The target is DNA-directed RNA polymerase subunit epsilon from Listeria welshimeri serovar 6b: MIFKVFYQETLKETPVREKTQSLYVEAESEVKVRQLLKDEPFHIEFVEKISDAHLAYEKENPDFALWEK

The starting design is a 94-residue minibinder: GPRLSDEEFVKELRELMEEIVKNYPEAKRKVDKLARAGGLKSAKDVFFALLDLFENGDITDSRLAQEVADFFKENKPELRKPADLFLKAFAKNQ

Predicted complex (target, then binder):
Amino acid sequence: MIFKVFYQETLKETPVREKTQSLYVEAESEVKVRQLLKDEPFHIEFVEKISDAHLAYEKENPDFALWEK
Amino acid sequence: GPRLSDEEFVKELRELMEEIVKNYPEAKRKVDKLARAGGLKSAKDVFFALLDLFENGDITDSRLAQEVADFFKENKPELRKPADLFLKAFAKNQ
């Protein structure tokens, strides 16, 4: 399954009014997604499984990449 | 003839989206989070957010799913293929 993760980067030195960013993760469940990202400096806003049509469209973008450790 | 600017079109799409999710509390919660996150800035963003809500079962009205897909197919030709693919998958799961 592919999940779209909406997150903000955490910068311990300053509060950052950063816009939420997104990334794509392959995992078996949302619980697994959160476990995979637990050591990243991310505040996760929410995680949502994306449709097959959505994924197929994003794969046509040359900048598309799944997140990898 | 004059067309709506991209910004005016996206504004109309967000108003339509808000009307669609009005009676679906979980979908509305997700849309509110997406809007705050800047995840609804383009017609593409709104389209896939709606499709994802339908596929995830946050919105279950199949006639509305068809209407949404048809609207985007007519107004954004680059979305015809993903709209058709979505409709095939959605019909199987109903």

The site spans the target's strands (Phe6, Phe46, Glu48, Lys49), loops (Thr20, Ile50, Ser51) and a helix bearing Asp52, Ala53, His54 and Tyr57. Binder helix 2 covers the target's Phe6, Thr20 and Phe46, while binder helix 3 follows the stretch from its Glu48 to Tyr57. All structures and binding outcomes here are computed, and none is measured. Each mutant is built from and compared with the current lead, initially the starting design.

What does Glu55Thr do in binder helix 3? The calculation disfavors it. Both side chains touch target Ser51, and threonine removes a negative charge near target Asp52, but binder Asp52 loses its packing against target His54. Threonine's poor fit to helices may outweigh the relief from repulsion.

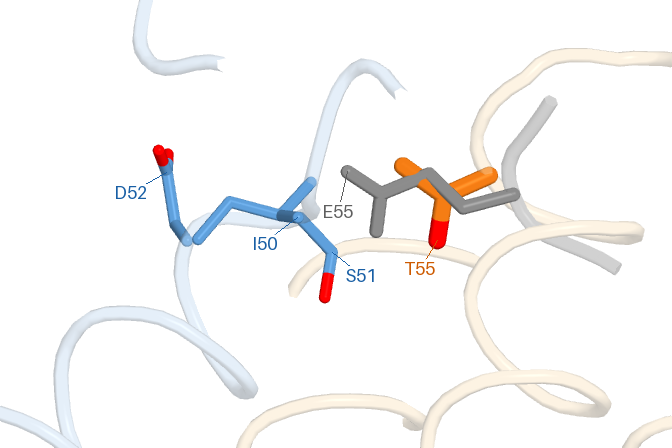
Glu55Thr is shown beside target Ile50, Ser51 and Asp52, with the old side chain gray, the new one orange and target residues blue. Only one of the repeated predictions is pictured each time, with dashes for its possible hydrogen bonds; the discussion ignores those that don't recur across predictions.

How does Lys44Ser fare in the same helix? It is slightly disfavored. Serine keeps contact with target Tyr57 and adds a hydrogen bond to it, which apparently does not make up for losing the lysine.

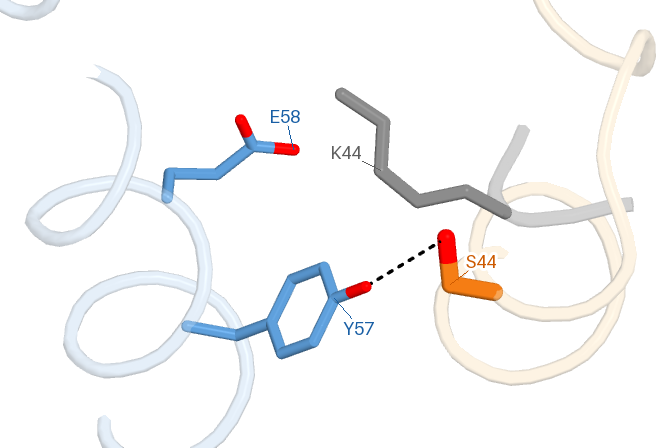
Lys44Ser is shown with target Tyr57 and Glu58.

What follows from Lys22Gly + Ala37Ser + Pro82Glu? The calculation rates it about level with the current lead. Binder position 22 has no lasting target contact, Ser37 meets target Thr20 as alanine did, and position 82 gives up a faint touch. Elsewhere, a new salt bridge from binder Lys33 to target Glu45 may offset lost hydrogen bonding to target Ser51. The changes are not kept.

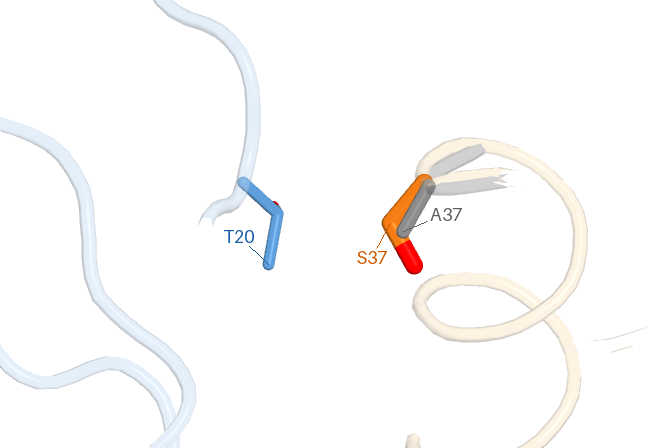
Ala37Ser is shown near target Thr20, with the old binder laid onto the new pose.

And Ala37Gln + Pro82Leu? This mutant is strongly disfavored and cannot be placed reliably on the target. Binder Ala37 lay against target Thr20, and Pro82, in helix 5, grazed target Ala53 and Tyr57. Either larger replacement might crowd the interface.

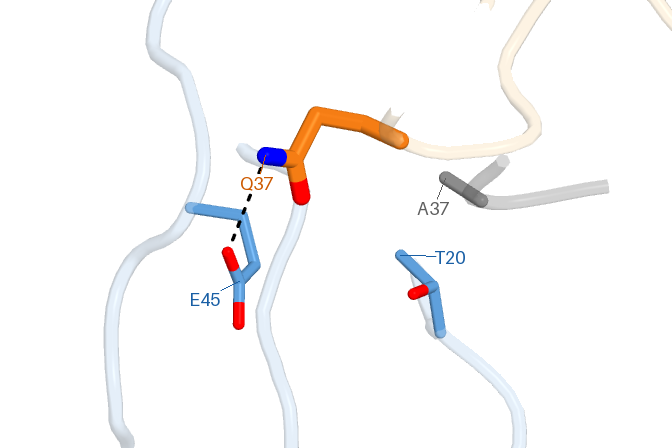
Ala37Gln is shown with target Thr20 and Glu45.

How is Phe48Ser + Leu51His + Phe86Leu rated? The calculation heavily disfavors it and finds no dependable arrangement. Binder Phe48 rested against target His54 and Tyr57, ring contacts that serine cannot supply. Binder Leu51 and Phe86 only brushed the target, but their changes may also contribute.

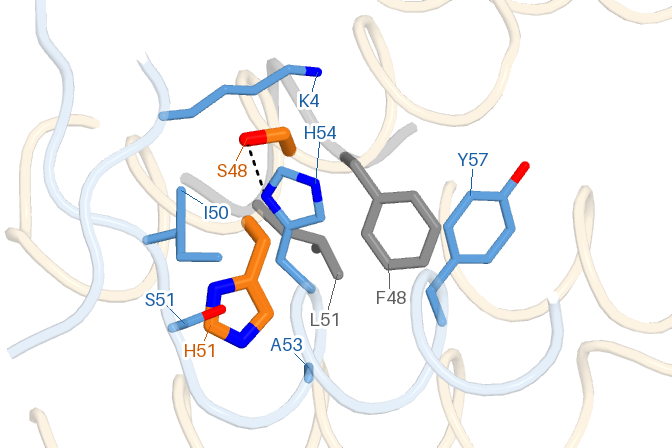
Phe48Ser and Leu51His are shown with target Ser51, Ala53, His54 and Tyr57.

What about Phe48Trp + Asn56Glu, both in helix 3? It is probably disfavored. Tryptophan retains target His54 and Tyr57 and reaches Ala53, while binder Glu56 trades a hydrogen bond to the backbone of target Lys49 for a salt bridge to its side chain. Binder Asp52 also loses contact with target Ile50. The backbone bond may be worth more than the charge pair, or the larger ring may disturb its neighbors.

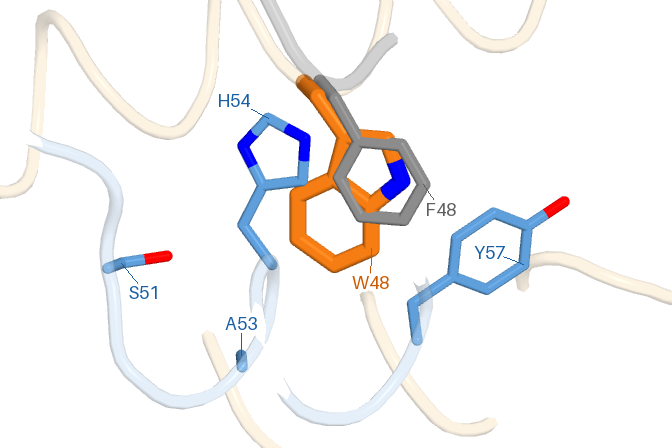
Phe48Trp is shown with target Ala53, His54 and Tyr57.

Where does Lys33Met + Ala37Glu + Phe48Arg land? It is strongly disfavored, with no trustworthy model of the complex. The original residues met target Phe46, Thr20 and the His54/Tyr57 pair, respectively. Introducing charges at nonpolar binder contacts is plausibly costly, though no single change can be blamed.

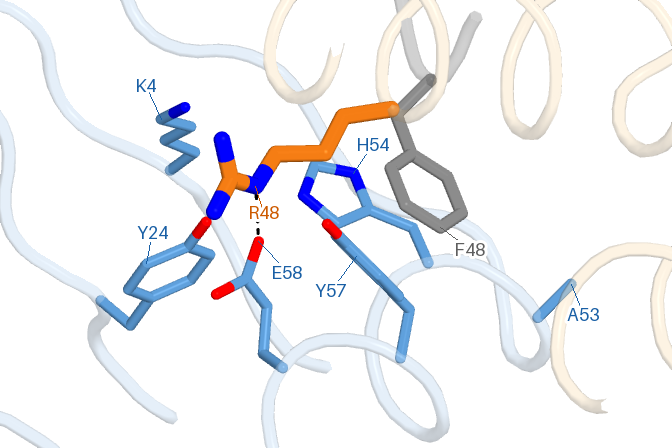
Phe48Arg is shown with target His54, Tyr57 and Glu58.

What is the effect of Asp52Asn + Phe71Leu + Ala89Asp? The calculation strongly favors it, and it becomes the current lead. Binder Asp52, in helix 3, hydrogen-bonded to target Ser51 and His54 but lay against the acidic target Glu48. Asparagine preserves those bonds, drops the charge and can donate a hydrogen bond, which it now makes to Glu48. Binder position 71 has no stable target contact, and Asp89 brings a like charge near target Asp52. Asn52 therefore offers a chemical explanation, although this mutant does not isolate it.

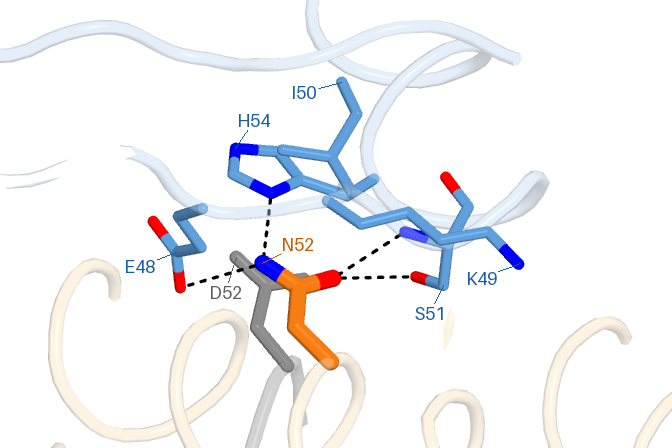
Asp52Asn is shown among target Glu48, Ile50, Ser51 and His54.

What happens with Asn52Phe? It is heavily disfavored. The ring lies against target Phe46 and Glu48 but cannot reproduce the hydrogen bonds to Glu48, Ser51 and His54. Binder Asn56 also loses its bond to the backbone of target Lys49. Nonpolar bulk seems a poor substitute for this polar network.

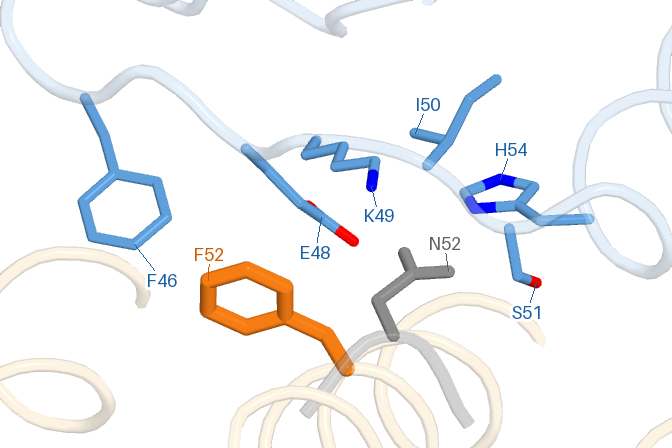
Asn52Phe is shown with target Phe46, Glu48, Ser51 and His54.

How does Leu51Ile, in helix 3, compare? It is favored by the calculation and carried forward. Leucine lightly touched target Ser51 and Ala53, and isoleucine also brushes His54. Its shape may fit more snugly, but such faint contacts do not really explain the gain.

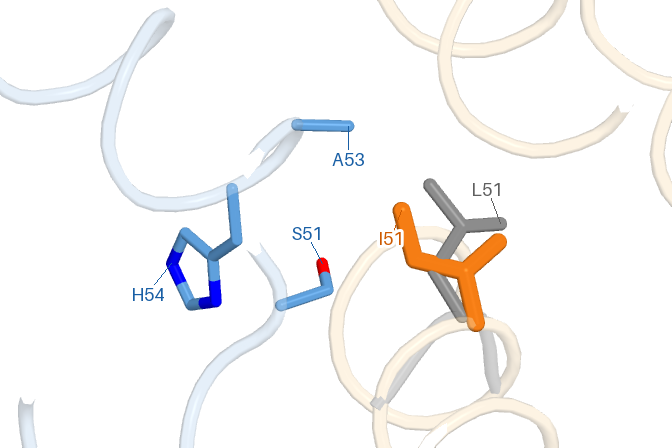
Leu51Ile is shown with target Ser51, Ala53 and His54.

What comes of Arg3Lys + Glu74Arg? The calculation is essentially indifferent, so the current lead stays. Neither binder position, one in a loop and one in helix 4, holds a target contact before or after.

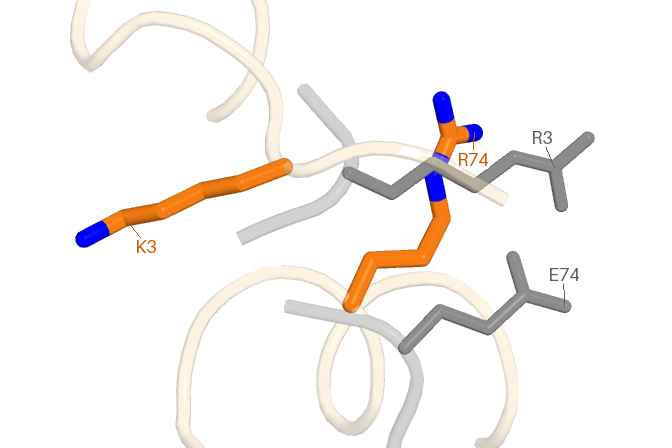
Arg3Lys and Glu74Arg are shown, with no target residue close enough to draw.

How does Leu34Phe + Ala37Arg + Phe48Ser fare? It is strongly disfavored, and its placement is uncertain. Binder Leu34 nestled against target Phe6, Phe46 and Glu48, with binder Ala37 also on Phe6. Enlarging both may crowd the strands, while Ser48 removes the ring that met target His54 and Tyr57.

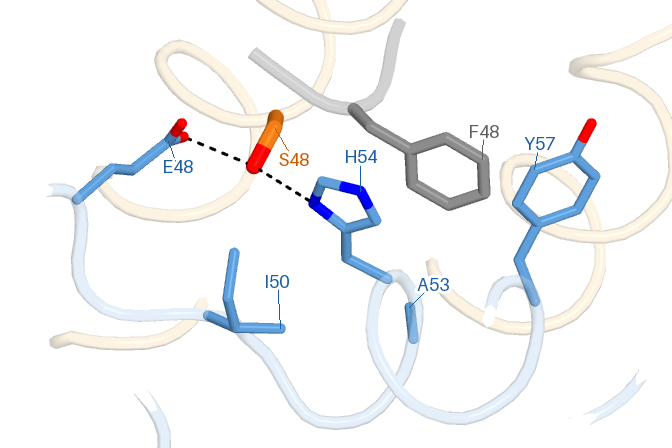
Phe48Ser is shown with target Ile50, His54 and Tyr57.

And Lys28Arg, in helix 2? It is rated about the same and is not adopted. The positive charge is conserved, and neither side chain engages the target consistently.

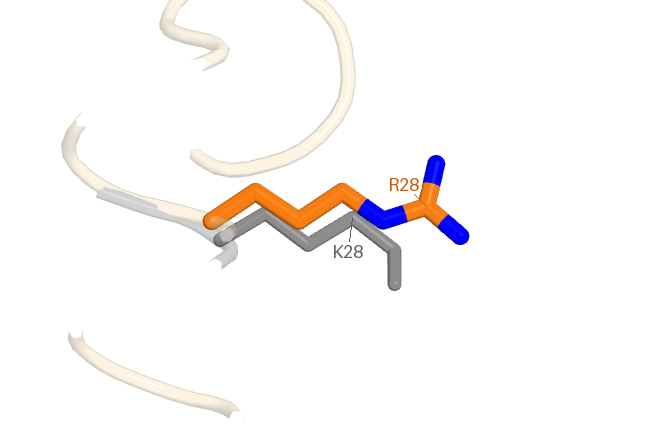
Lys28Arg is shown, with no target residue within drawing range.

What does Arg3Lys + Glu55Ala do? The calculation favors it, making it the current lead. Binder position 3 still lacks a lasting contact, and its change was part of a neutral mutant earlier, which points toward Ala55. Alanine keeps the contact with target Ser51 and removes an acid near an acidic surface. Unlike threonine, it also suits a helix, which may explain their different outcomes.

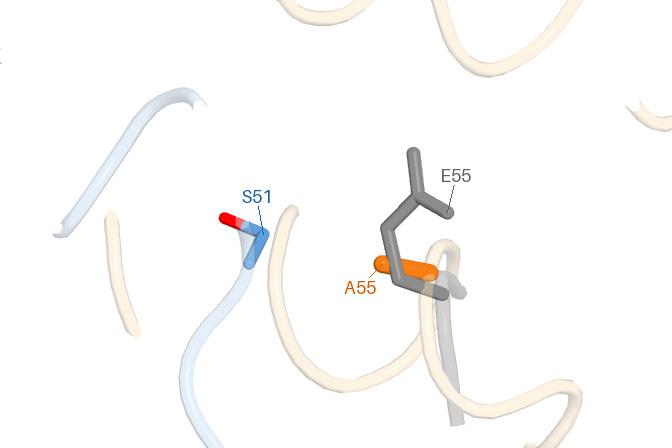
Glu55Ala is shown beside target Ser51.

Where does Asn52Gln + Pro82Trp stand? It is strongly disfavored. The longer glutamine still hydrogen-bonds to target Glu48 and His54, but no longer to the side chain or backbone of Ser51. Tryptophan gains contact with target Ala56, Tyr57 and Glu60, while binder Lys30, Leu34 and Ala55 each lose packing. Either the longer amide or the bulky ring could be unseating the binder.

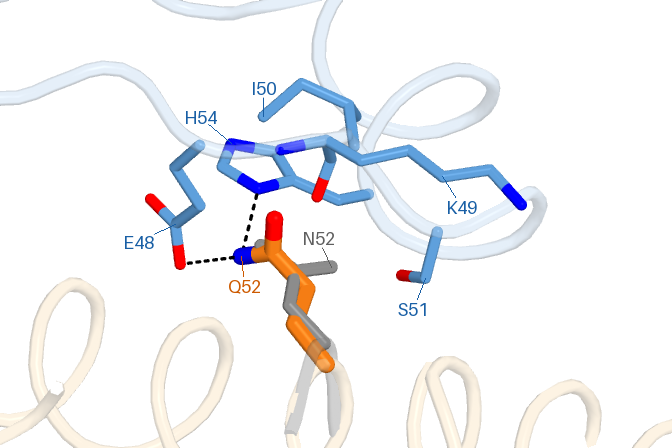
Asn52Gln is shown with target Glu48, Ser51 and His54.

What about Ile51His? The calculation disfavors it by a wide margin. Histidine presses against target Ala53, but binder Asn52, Ala55 and Leu85 lose their packing with target His54, Ser51 and Ala53, respectively. The polar ring seems to disrupt its neighbors, so even a light contact can be sensitive.

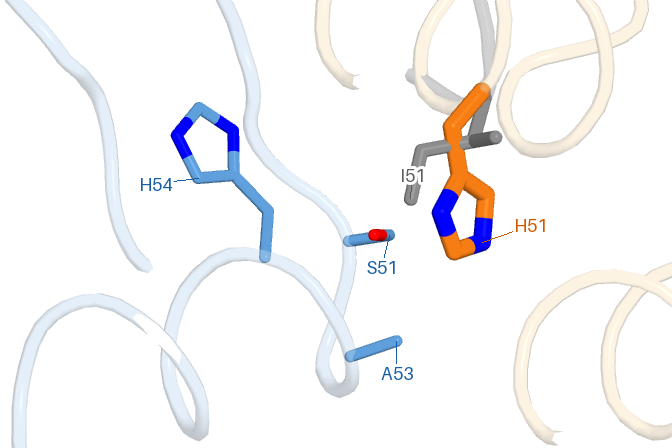
Ile51His is shown with target Ser51, Ala53 and His54.

How is Lys30Ile + Phe48Ser rated? It is heavily disfavored, with no reliable binding geometry. Binder Lys30, in helix 2, lay along target Phe46, and binder Phe48 against target His54 and Tyr57. Every mutant lacking a ring at binder position 48 has fared this way, suggesting that the ring matters, although each carries other changes.

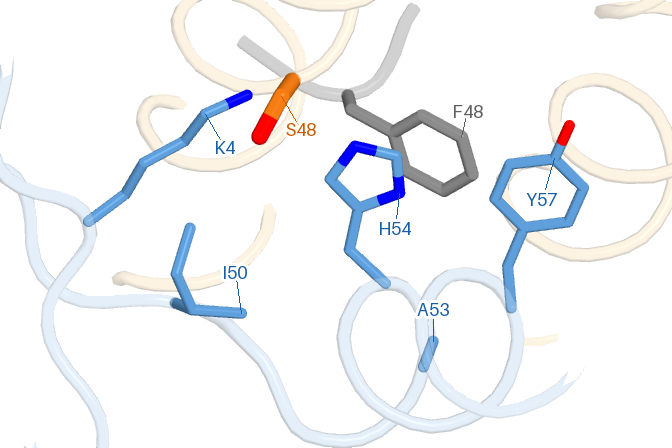
Phe48Ser is shown with target Ala53, His54 and Tyr57.

What results from Lys30Val + Ile51Ser + Ala55Gln? It is strongly disfavored. Valine only grazes target Phe46, serine loses isoleucine's light contacts, and glutamine adds a hydrogen bond to target Ser51. The binder shifts, and its Leu34 leaves target Phe6, Phe46 and Glu48. New polar contacts, including a salt bridge from binder Arg29 to target Glu30, apparently cannot replace that packing.

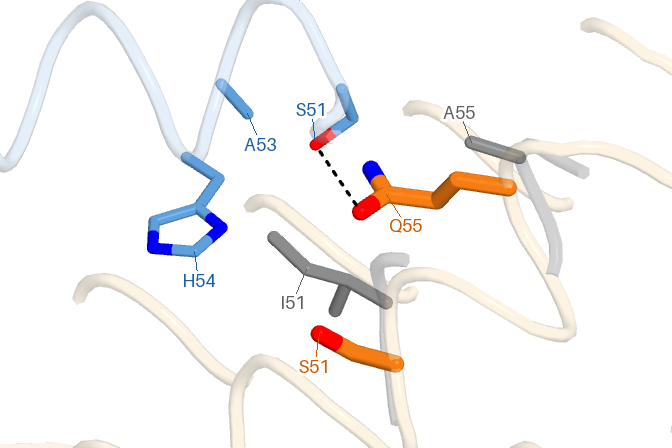
Ala55Gln and Ile51Ser are shown with target Ser51, Ala53 and His54.

How does Lys44Trp + Ala49His + Phe86Met compare? The calculation strongly disfavors it. Tryptophan adds a hydrogen bond to target Tyr57, histidine bonds to target Glu48 where alanine hardly reached, and methionine brushes target Ala53 as phenylalanine did. However, binder Leu34, Ala37 and Leu85 lose contact with target Glu48, Phe6 and Ala53, respectively. The added bulk may pry the surrounding interface apart.

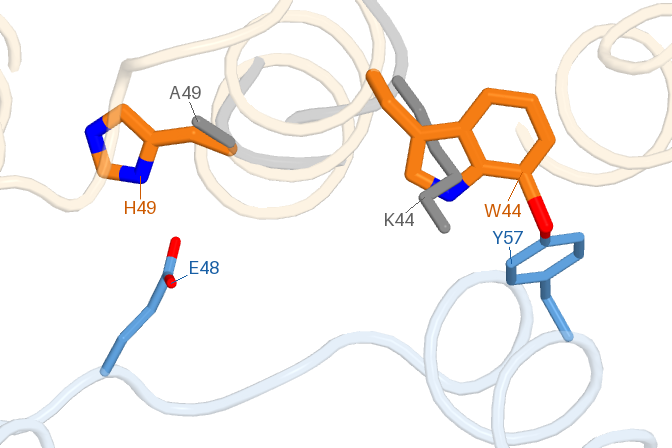
Lys44Trp and Ala49His are shown with target Glu48 and Tyr57.

The best design overall, strongly favored over the start by the calculation, carries Arg3Lys + Leu51Ile + Asp52Asn + Glu55Ala + Phe71Leu + Ala89Asp and has a confidently predicted interface.

Its sequence is: GPKLSDEEFVKELRELMEEIVKNYPEAKRKVDKLARAGGLKSAKDVFFALINLFANGDITDSRLAQEVADLFKENKPELRKPADLFLKDFAKNQ

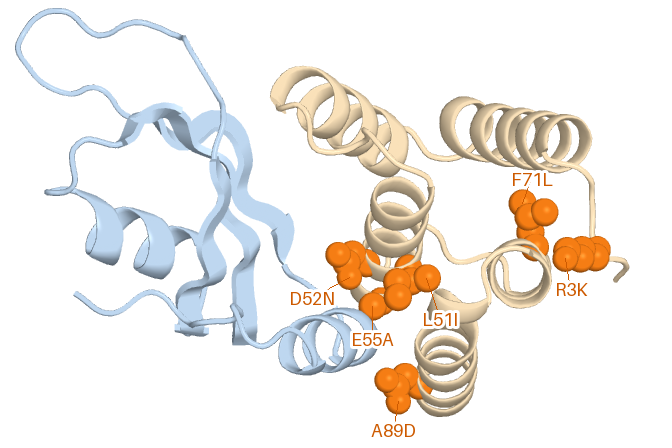
The whole final complex is shown with the target pale blue, the binder pale orange and side chains that differ from the start as orange spheres.

Against this target, the predictions favor a binder whose helix 3 presents Asn52, a short neutral amide, to target Glu48, Ser51 and His54. Around it they favor Phe48 against target His54 and Tyr57, a nonpolar Ile51, a small Ala55 beside target Ser51, and Asn56 bonded to the backbone of target Lys49. In helix 2, binder Lys30, Lys33, Leu34 and a small residue at 37 cover target Phe6 and Phe46. Binder Lys44 and Leu85 complete the interface at target Tyr57 and Ala53.

The predictions argue against an aromatic ring at binder position 52, histidine at 51 and threonine at 55. Less directly, the combined changes warn against an acid or a longer amide at 52, bulk at 37 and loss of the ring at 48. Added hydrogen bonds or salt bridges are not favored when they come at the expense of the existing packing.